The starting design was a 125-residue nanobody modelled against chorismate lyase from Neisseriales.

Target sequence: MIAHTPWHPSPPRLPPALLACLTERGSLTEHLIATGHPFGVTVVMQGMAEVAADEAQWLGLPPGSPAYVRHVLLTLSDTPVVAARSVTPPDATFWREVLERGGRSLGFTLFGELDDLERSPLAYCRAGDDHPLVRLARDAAGLHTPLQHLPARRSRFLRDGAPLIVAEAFLPTLERFLLS

Starting nanobody, numbered sequentially along the chain: QVQLVESGGGSVQAGGSLRLSCVASGDISRIFSFGWFRQAPGKEREGVAALYVKFKSPYYADSVKGRFTVSLDNAKNTVYLQMNSLKPEDTALYYCAASDDADRFTIEEEYFAYWGQGTQVTVSA

The predicted pose of the binder on its target:
């Protein structure tokens, strides 16, 4: 059983450039593109997977239930800088179709194409090594040792009552791109 | 549905300058970035510069950085490539390209869906 990760309404203490990025209420993708570095999205995994312990209630699912998951890495100059996880119940056909589009970031869809979304406030944490976001980040960085608590954020989107959780964890590589 | 037409190519001596233009027409609201590419005889096509439309953020290949400038005039739907301090190795067919992929900002040609026919630039020694 994955340990519970507490999510807080206030962001963790961070350098100003990282804090501005983590608290971006608009598109994180566009925030990253504005740095002027080449930007990309790499899909790592998409399909059915076990819901995380801190996701089940928000999705209306029993603990340990299958959910539809999309894991991506956001890259600047081909370097992974953000690990992202999107999770929706298996019967949320609208969200599954959105996630299955391939090649498009959720930011464009969520802030550019869809008009009738409800979004929770952003919540924050320093995600621990036992969280799927940190495992995704560690694998992307090729690390064999646990990553220290990564700055992370999440929110839940609702459309017609169907939930989607979107969560991002910042890799240690990100800060240097925000300062250049 | 998007058409790109390049112009401004020509012959110039080394050290000279040229400005390429690319007029975009059609369903241009779907374009997120523009790119300039070039192909010299016997070589593969390579990315030269890209520009993200919303922020007008440029990116340049190392071989042209400091010499070339990409810009966009939204009123005319025209992308420019100002090429200064031209060298014989800049001789190539230059292509304008556009991407409808909001998830990419790159000079890798595989992410560009729309292409012009090219305009020739020849730089003599």
């Amino acid at each position: 059983m994955i340990a519970h990760t507490p999510w807080h309404p206030s962001p963790p203490r961070l350098p100003p450039a990282l804090l501005a990025c983590l608290t971006e209420r608009g598109s994180l993708t566009e925030h990253l593109i504005a740095t002027g570095h080449p930007f990309g999205v790499t899909v790592v995994m998409q399909g059915m997977a076990e819901v995380a312990a801190d996701e089940a209630q928000w999705l209306g699912l029993p603990p340990g239930s299958p959910a539809y998951v999309r894991h991506v890495l956001l890259t600047l100059s081909d370097t992974p800088v953000v690990a992202a996880r999107s999770v929706t119940p298996p019967d949320a056909t609208f969200w599954r179709e959105v996630l299955e589009r391939g090649g498009r970031s959720l930011g464009f869809t969520l802030f550019g194409e869809l008009d009738d979304l409800e979004r929770s406030p952003l919540a924050y944490c320093r995600a621990g090594d036992d969280h799927p976001l940190v495992r995704l980040a560690r694998d992307a960085a090729g690390l064999h040792t646990p990553l220290q608590h990564l700055p992370a954020r999440r929110s839940r989107f609702l459309r017609d009552g169907a939930p989607l959780i979107v969560a991002e964890a910042f890799l240690p590589t990100l800060e240097r791109f925000l300062l250049s | 549905q998007v058409q790109l037409v390049e112009s401004g190519g020509g012959s110039v001596q080394a050290g000279g300058s040229l400005r390429l233009s690319c007029v975009a027409s059609g369903d241009i609201s779907r374009i997120f970035s523009f790119g300039w590419f070039r192909q010299a005889p016997g070589k593969e096509r390579e990315g030269v510069a890209a520009l993200y439309v919303k922020f007008k953020s440029p990116y340049y290949a190392d071989s042209v950085k400091g010499r070339f400038t990409v810009s966009l005039d939204n009123a005319k739907n025209t992308v420019y490539l100002q090429m200064n301090s031209l060298k014989p190795e800049d001789t190539a067919l230059y292509y304008c390209a556009a991407s409808d992929d909001a998830d990419r900002f790159t000079i890798e040609e595989e992410y560009f869906a729309y292409w012009g026919q090219g305009t020739q630039v020849t730089v003599s020694a």

In the nanobody's CDR2, Y52, K54 and F55 covered the target helix carrying E30, I33 and A34, with K54 salt-bridged to E30, while Y59 rested on target P38. In CDR3, D103, R104 and F105 hydrogen-bonded to the target's S105, V41 and F39, respectively. Binder F32 and A102 touched target F108. All structures and outcomes here were computed, and none was tested experimentally.

## Mutant 1: S57→Y/F105→K

When S57→Y/F105→K was introduced, predicted binding declined. Binder S57 had grazed target I33 and A34, and F105 had shared a backbone hydrogen bond with target F39. The mutant had no reliable pose, so neither the added bulk nor the new charge could be singled out.

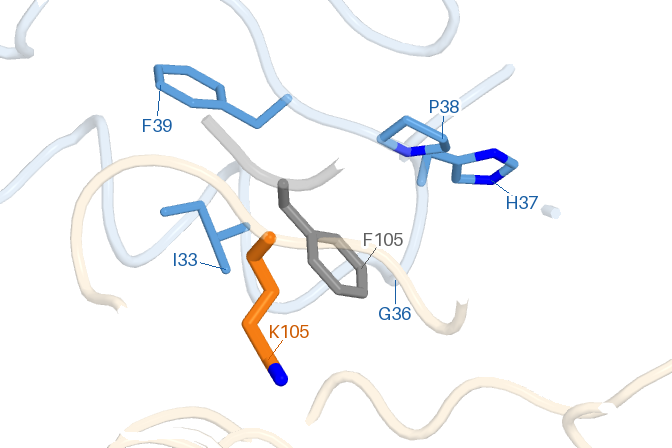
F105→K near target I33, P38 and F39, with the old side chain gray, the new one orange and target residues blue. Here and below, any dashes link polar atoms that lie close in one sampled model; the discussion ignores those that don't recur across predictions.

## Mutant 2: D103→S/R104→M

With D103→S/R104→M in place, the binder was predicted to underperform the parent sequence. These CDR3 residues had hydrogen-bonded to target S105 and V41. Serine is shorter than aspartate and methionine lacks arginine's hydrogen-bond donors, but without a dependable pose either explanation remained a guess.

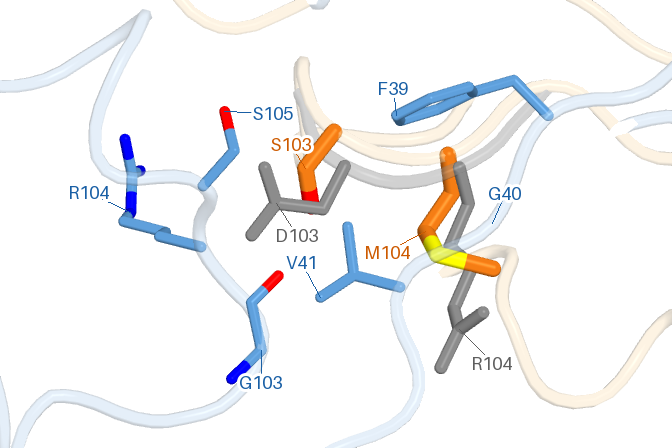
D103→S/R104→M laid onto the earlier pose, beside target V41 and S105.

## Mutant 3: S57→V

The S57→V variant gained predicted affinity and became the parent sequence. Valine still only brushed target I33 and A34, now also reaching G36. Binder D103 gained a backbone hydrogen bond with target V41, while F55 lost its packing on A34. A small nonpolar group probably suited this hydrophobic helix end better than a hydroxyl.

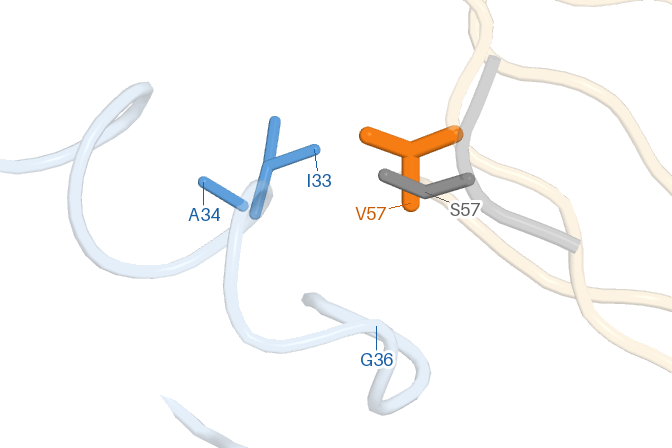
S57→V beside target I33, A34 and G36.

## Mutant 4: Y52→F/F105→V

Y52→F/F105→V sent predicted binding far below the parent sequence. Binder Y52 had leaned on target I33, and F105 had both packed and hydrogen-bonded with target F39. One mutation removed a hydroxyl, the other a whole ring, and no credible pose emerged to separate their effects.

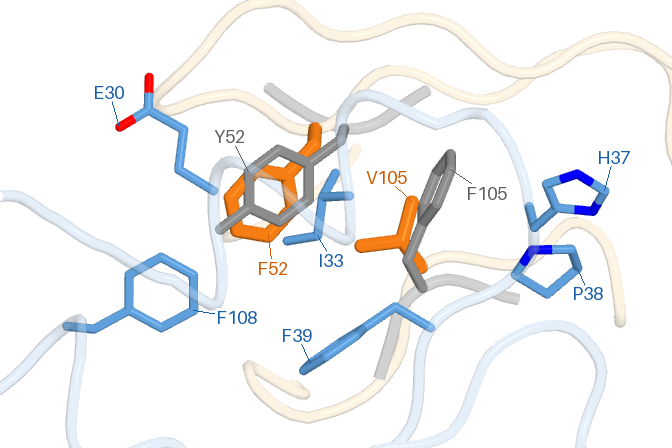
Y52→F/F105→V with target E30, I33 and F39.

## Mutant 5: V57→L/D103→T

Going ahead with V57→L/D103→T left the parent sequence the better predicted binder. Leucine packed more fully on target I33, A34 and G36, and binder F55 reached I33. Threonine touched target V41 and the G103–S105 loop but lacked aspartate's hydrogen bonds to V41 and S105. The extra packing apparently did not pay for them.

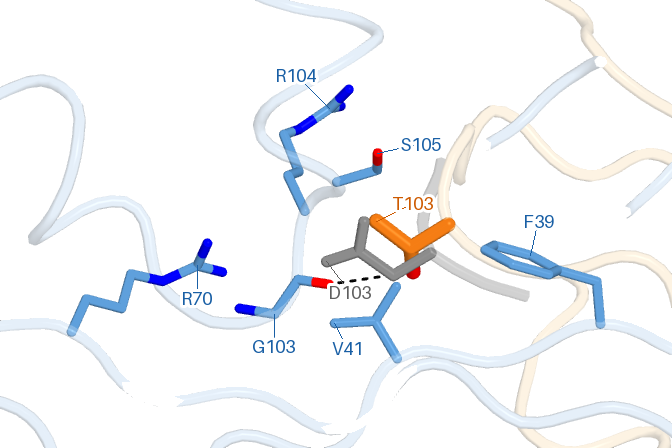
D103→T among target V41, G103, R104 and S105.

## Mutant 6: V57→T/Y59→T

When V57→T/Y59→T was introduced, predicted binding held about steady, and the parent sequence stayed. T57 kept valine's light contacts, as suits its similar shape. T59 gave up packing on target P38 for a hydrogen bond to the target G36 backbone, possibly an even trade.

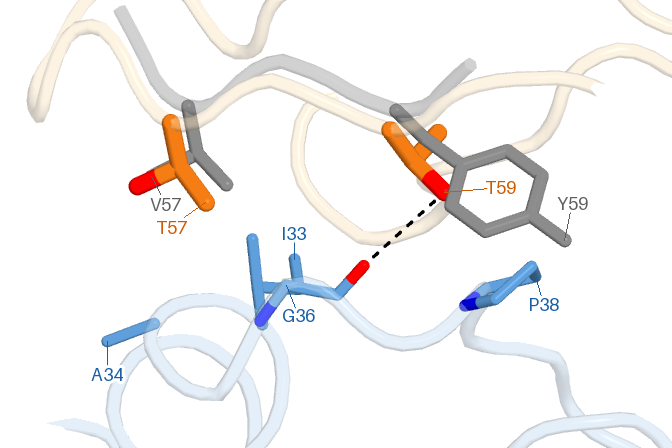
V57→T/Y59→T beside target I33, A34, G36 and P38.

## Mutant 7: R104→K/F105→V

With R104→K/F105→V in place, the binder was predicted to underperform badly, and it could not be placed reliably. Binder R104 had lain on target G40 and bonded to the V41 backbone; lysine kept the charge but not the flat guanidinium. This second large drop involving F105→V cast suspicion on losing the ring beside target F39.

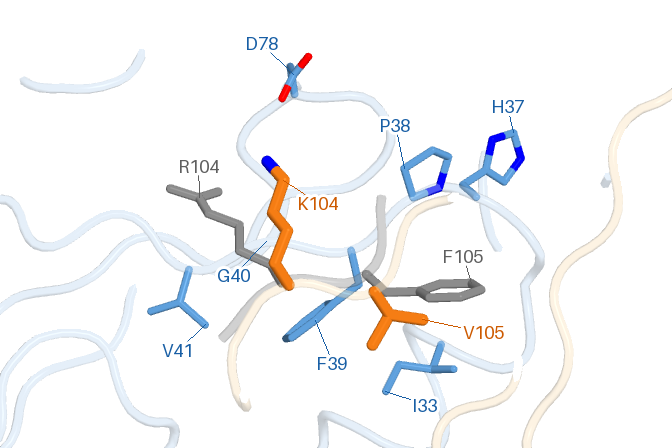
R104→K/F105→V along target F39, G40 and V41.

## Mutant 8: K54→E/A102→Y

The K54→E/A102→Y variant lost much of its predicted affinity. Glutamate replaced the salt-bridge partner of target E30 with a like charge. Tyrosine added bulk where binder A102 had bonded to target G103 through the backbone and touched target R104. Repulsion and crowding were both plausible, but the pose was too uncertain to tell.

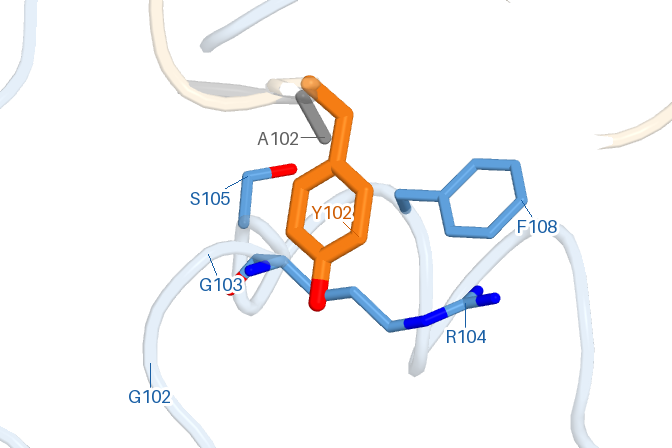
A102→Y laid onto the earlier pose, near target G103, R104, S105 and F108.

## Mutant 9: A102→L/D103→S

A102→L/D103→S put predicted binding far below the parent sequence, with no trustworthy pose. The original pair had hydrogen-bonded to target G103, V41 and S105. Leucine may have crowded the target loop, or serine may have fallen short of S105.

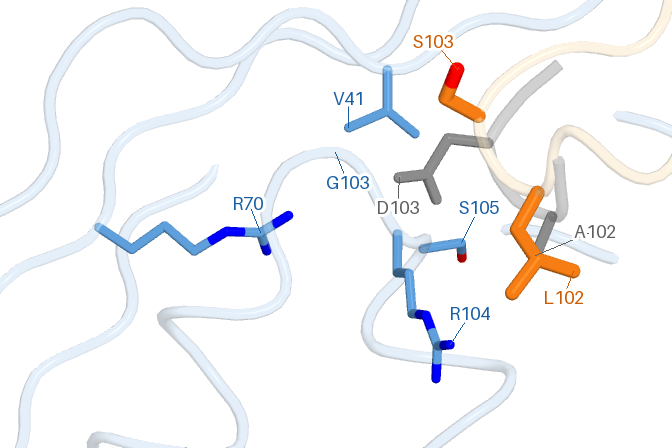
A102→L/D103→S facing target V41, G103, R104 and S105.

## Mutant 10: R104→V/F105→Y

Adopting R104→V/F105→Y would have left the parent sequence much the better predicted binder. Valine had no side-chain donor for the target V41 backbone, and tyrosine added a hydroxyl to the ring beside target F39. The model settled on no convincing pose, leaving the cause open.

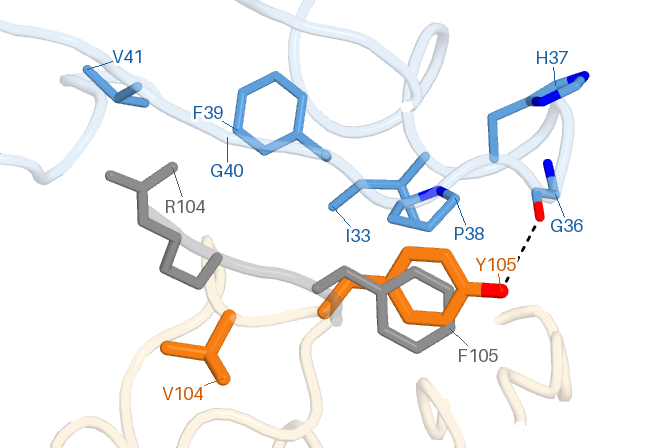
R104→V/F105→Y along target F39, G40 and V41.

## Mutant 11: Y59→L/A102→G

When Y59→L/A102→G was introduced, predicted binding improved, and both mutations were carried forward. Leucine kept the contact with target P38 and added H37. Glycine lost alanine's bond to target G103 and packing on target R104, only skimming the loop. Better packing in CDR2 or more freedom in CDR3 could have been responsible.

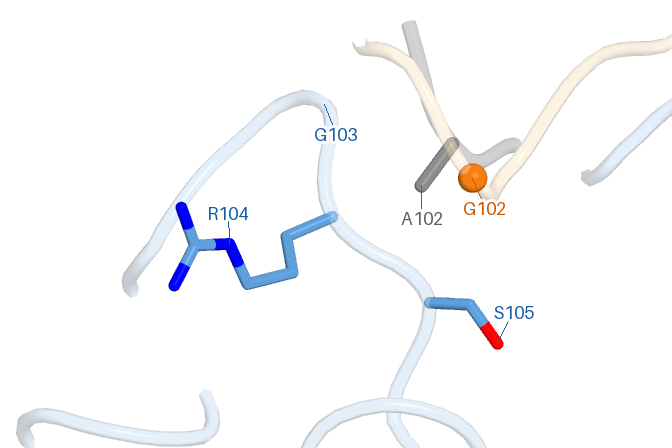
A102→G beside target G103, R104 and S105.

## Mutant 12: K54→R/D100→Y

With K54→R/D100→Y in place, the binder roughly matched the parent sequence in predicted binding and was not kept. Arginine preserved the packing and salt bridge with target E30, suggesting that either positive residue served. Binder D100 had scarcely reached target G103, and tyrosine found no lasting contact.

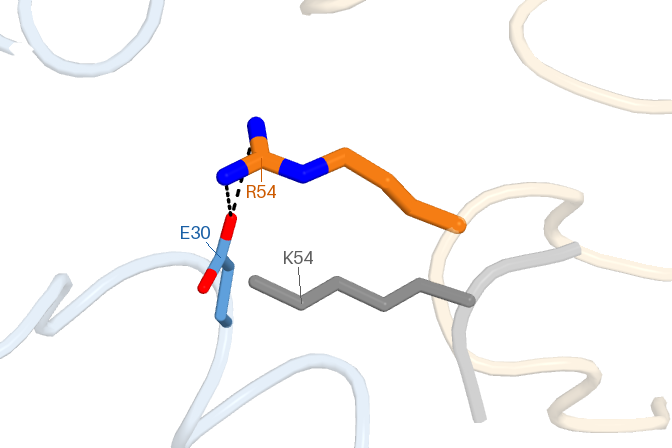
K54→R next to target E30.

## Mutant 13: R104→L

The R104→L variant lost a great deal of predicted affinity and had no reliable pose. This single mutation showed that binder position 104 mattered in itself. Leucine's side chain could not replace arginine's hydrogen bond to the target V41 backbone, and its branched shape may have fitted poorly over G40.

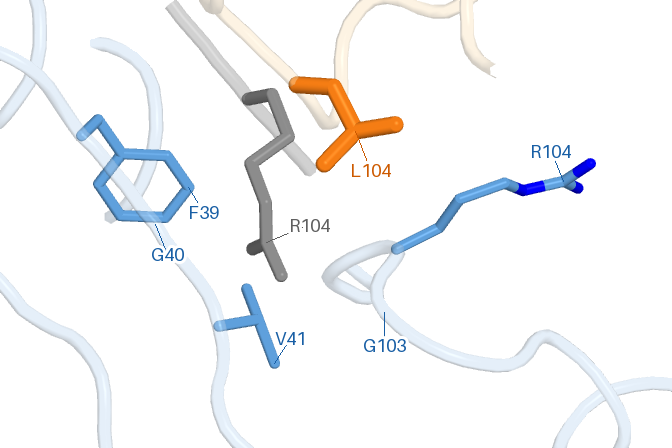
R104→L over target F39, G40 and V41.

## Mutant 14: V57→I/D103→G

V57→I/D103→G brought predicted binding below the parent sequence. Isoleucine packed on target I33 and A34, and binder Y52 reached target F108. Glycine kept the backbone bond with target V41 but lost the packing there and the bond to S105, while binder R104 also lost its V41 bond. Aspartate may have helped hold its neighbour in place.

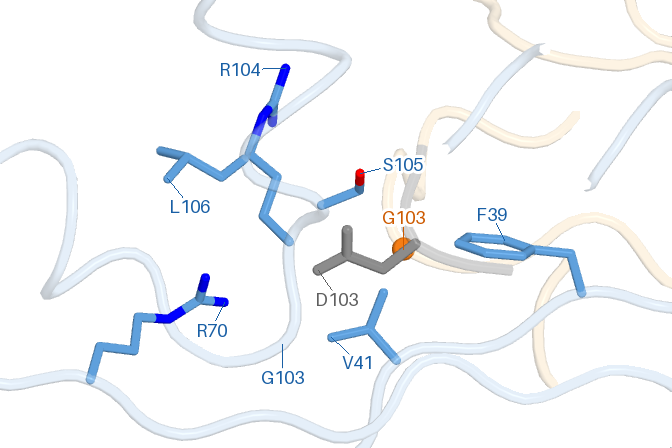
D103→G near target V41, R70 and S105.

## Mutant 15: Y52→F/R104→H

Going ahead with Y52→F/R104→H gave a better predicted binder, which became the parent sequence. Phenylalanine exchanged tyrosine's hydrogen bond to target E30 for packing there and stayed on I33. Histidine, flat and able to donate a hydrogen bond like arginine, kept both target G40 and V41 contacts. The contacts did not reveal which mutation helped, but the result pointed further toward F105→V as the problem in mutant 4.

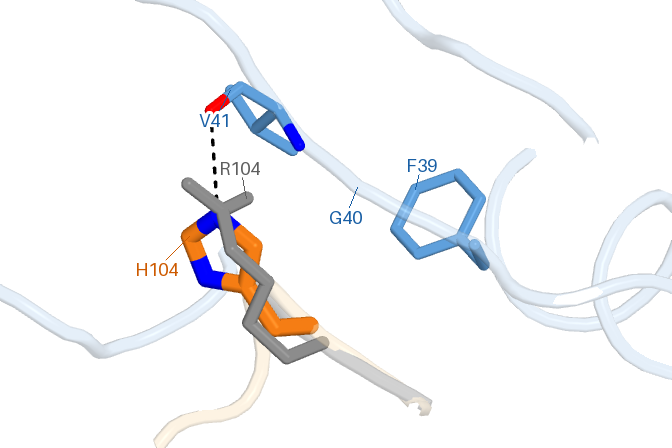
R104→H against target F39, G40 and V41.

## Mutant 16: K54→P

When K54→P was introduced, predicted binding declined sharply. The salt bridge to target E30 vanished. Binder P54, F52 and F55 now touched target F108, F55 also reached I33, and L59 left H37. Proline probably reshaped CDR2 as well as removing the charge, and the new packing did not compensate.

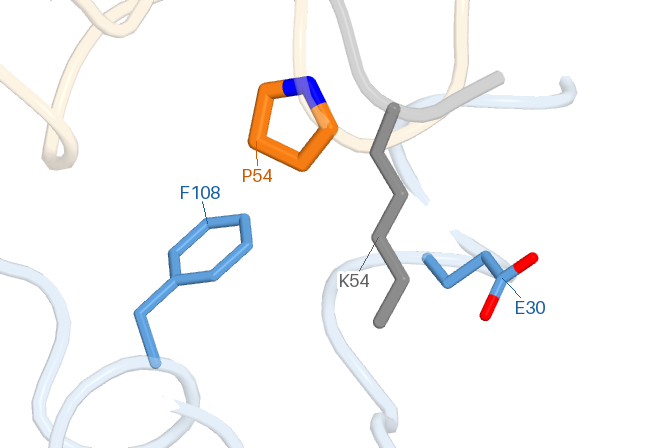
K54→P with target E30 and F108.

## Mutant 17: D103→M

With D103→M in place, the binder was predicted to fall far short of the parent sequence. Methionine kept the backbone bond with target V41 and the packing on V41 and target G103, adding target G102 and R104. The contacts alone did not explain the drop; a short, negative side chain may simply suit this polar spot better.

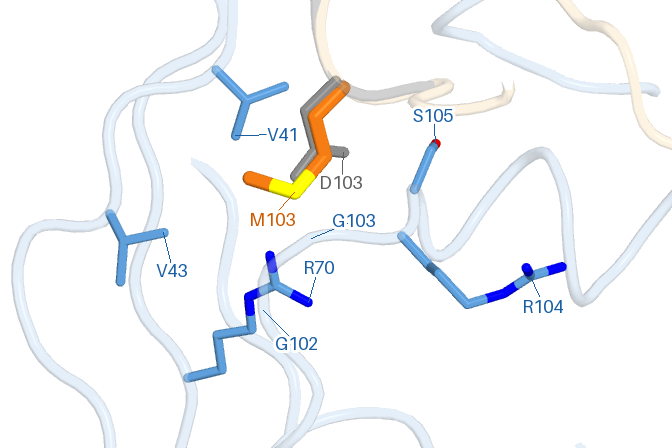
D103→M among target V41, R70 and the G102–S105 loop.

## What the target wants from a binder

The best design was mutant 15, carrying Y52→F/S57→V/Y59→L/A102→G/R104→H. It was predicted to bind far better than the start, with a confidently modelled interface.

Final sequence: QVQLVESGGGSVQAGGSLRLSCVASGDISRIFSFGWFRQAPGKEREGVAALFVKFKVPLYADSVKGRFTVSLDNAKNTVYLQMNSLKPEDTALYYCAASDDGDHFTIEEEYFAYWGQGTQVTVSA

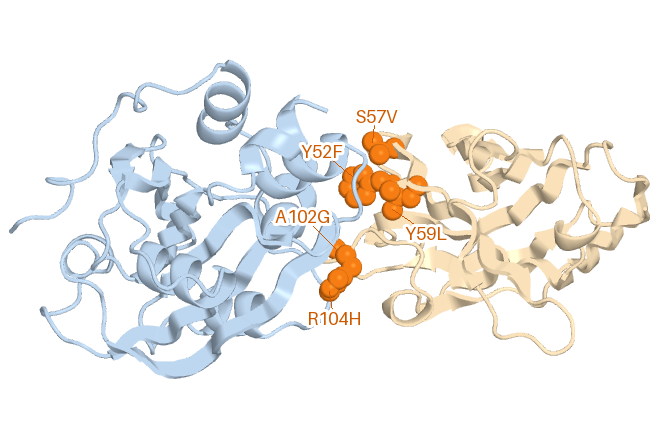
The final complex, with the target pale blue, the binder pale orange and side chains that differ from the start as orange spheres.

The predictions favored a CDR3 hydrogen-bonded along the target's F39–V41 strand. That meant aspartate at binder 103, a flat hydrogen-bond donor (histidine or arginine) at 104, and phenylalanine at 105, although 105 was never changed alone. Position 102 did best small, with the same caveat.

Against the target helix, they favored a positive residue at binder 54 for E30, aromatic rings at 52 and 55, and a compact side chain such as valine at 57. Leucine at 59 suited target H37 and P38, and binder F32, never varied, covered target F108.

The clearest things to avoid were proline at 54, methionine at 103 and leucine at 104, each of which caused a large predicted loss alone. Extra packing did not rescue any mutant that gave up the binder's D103 or its positive charge at 54.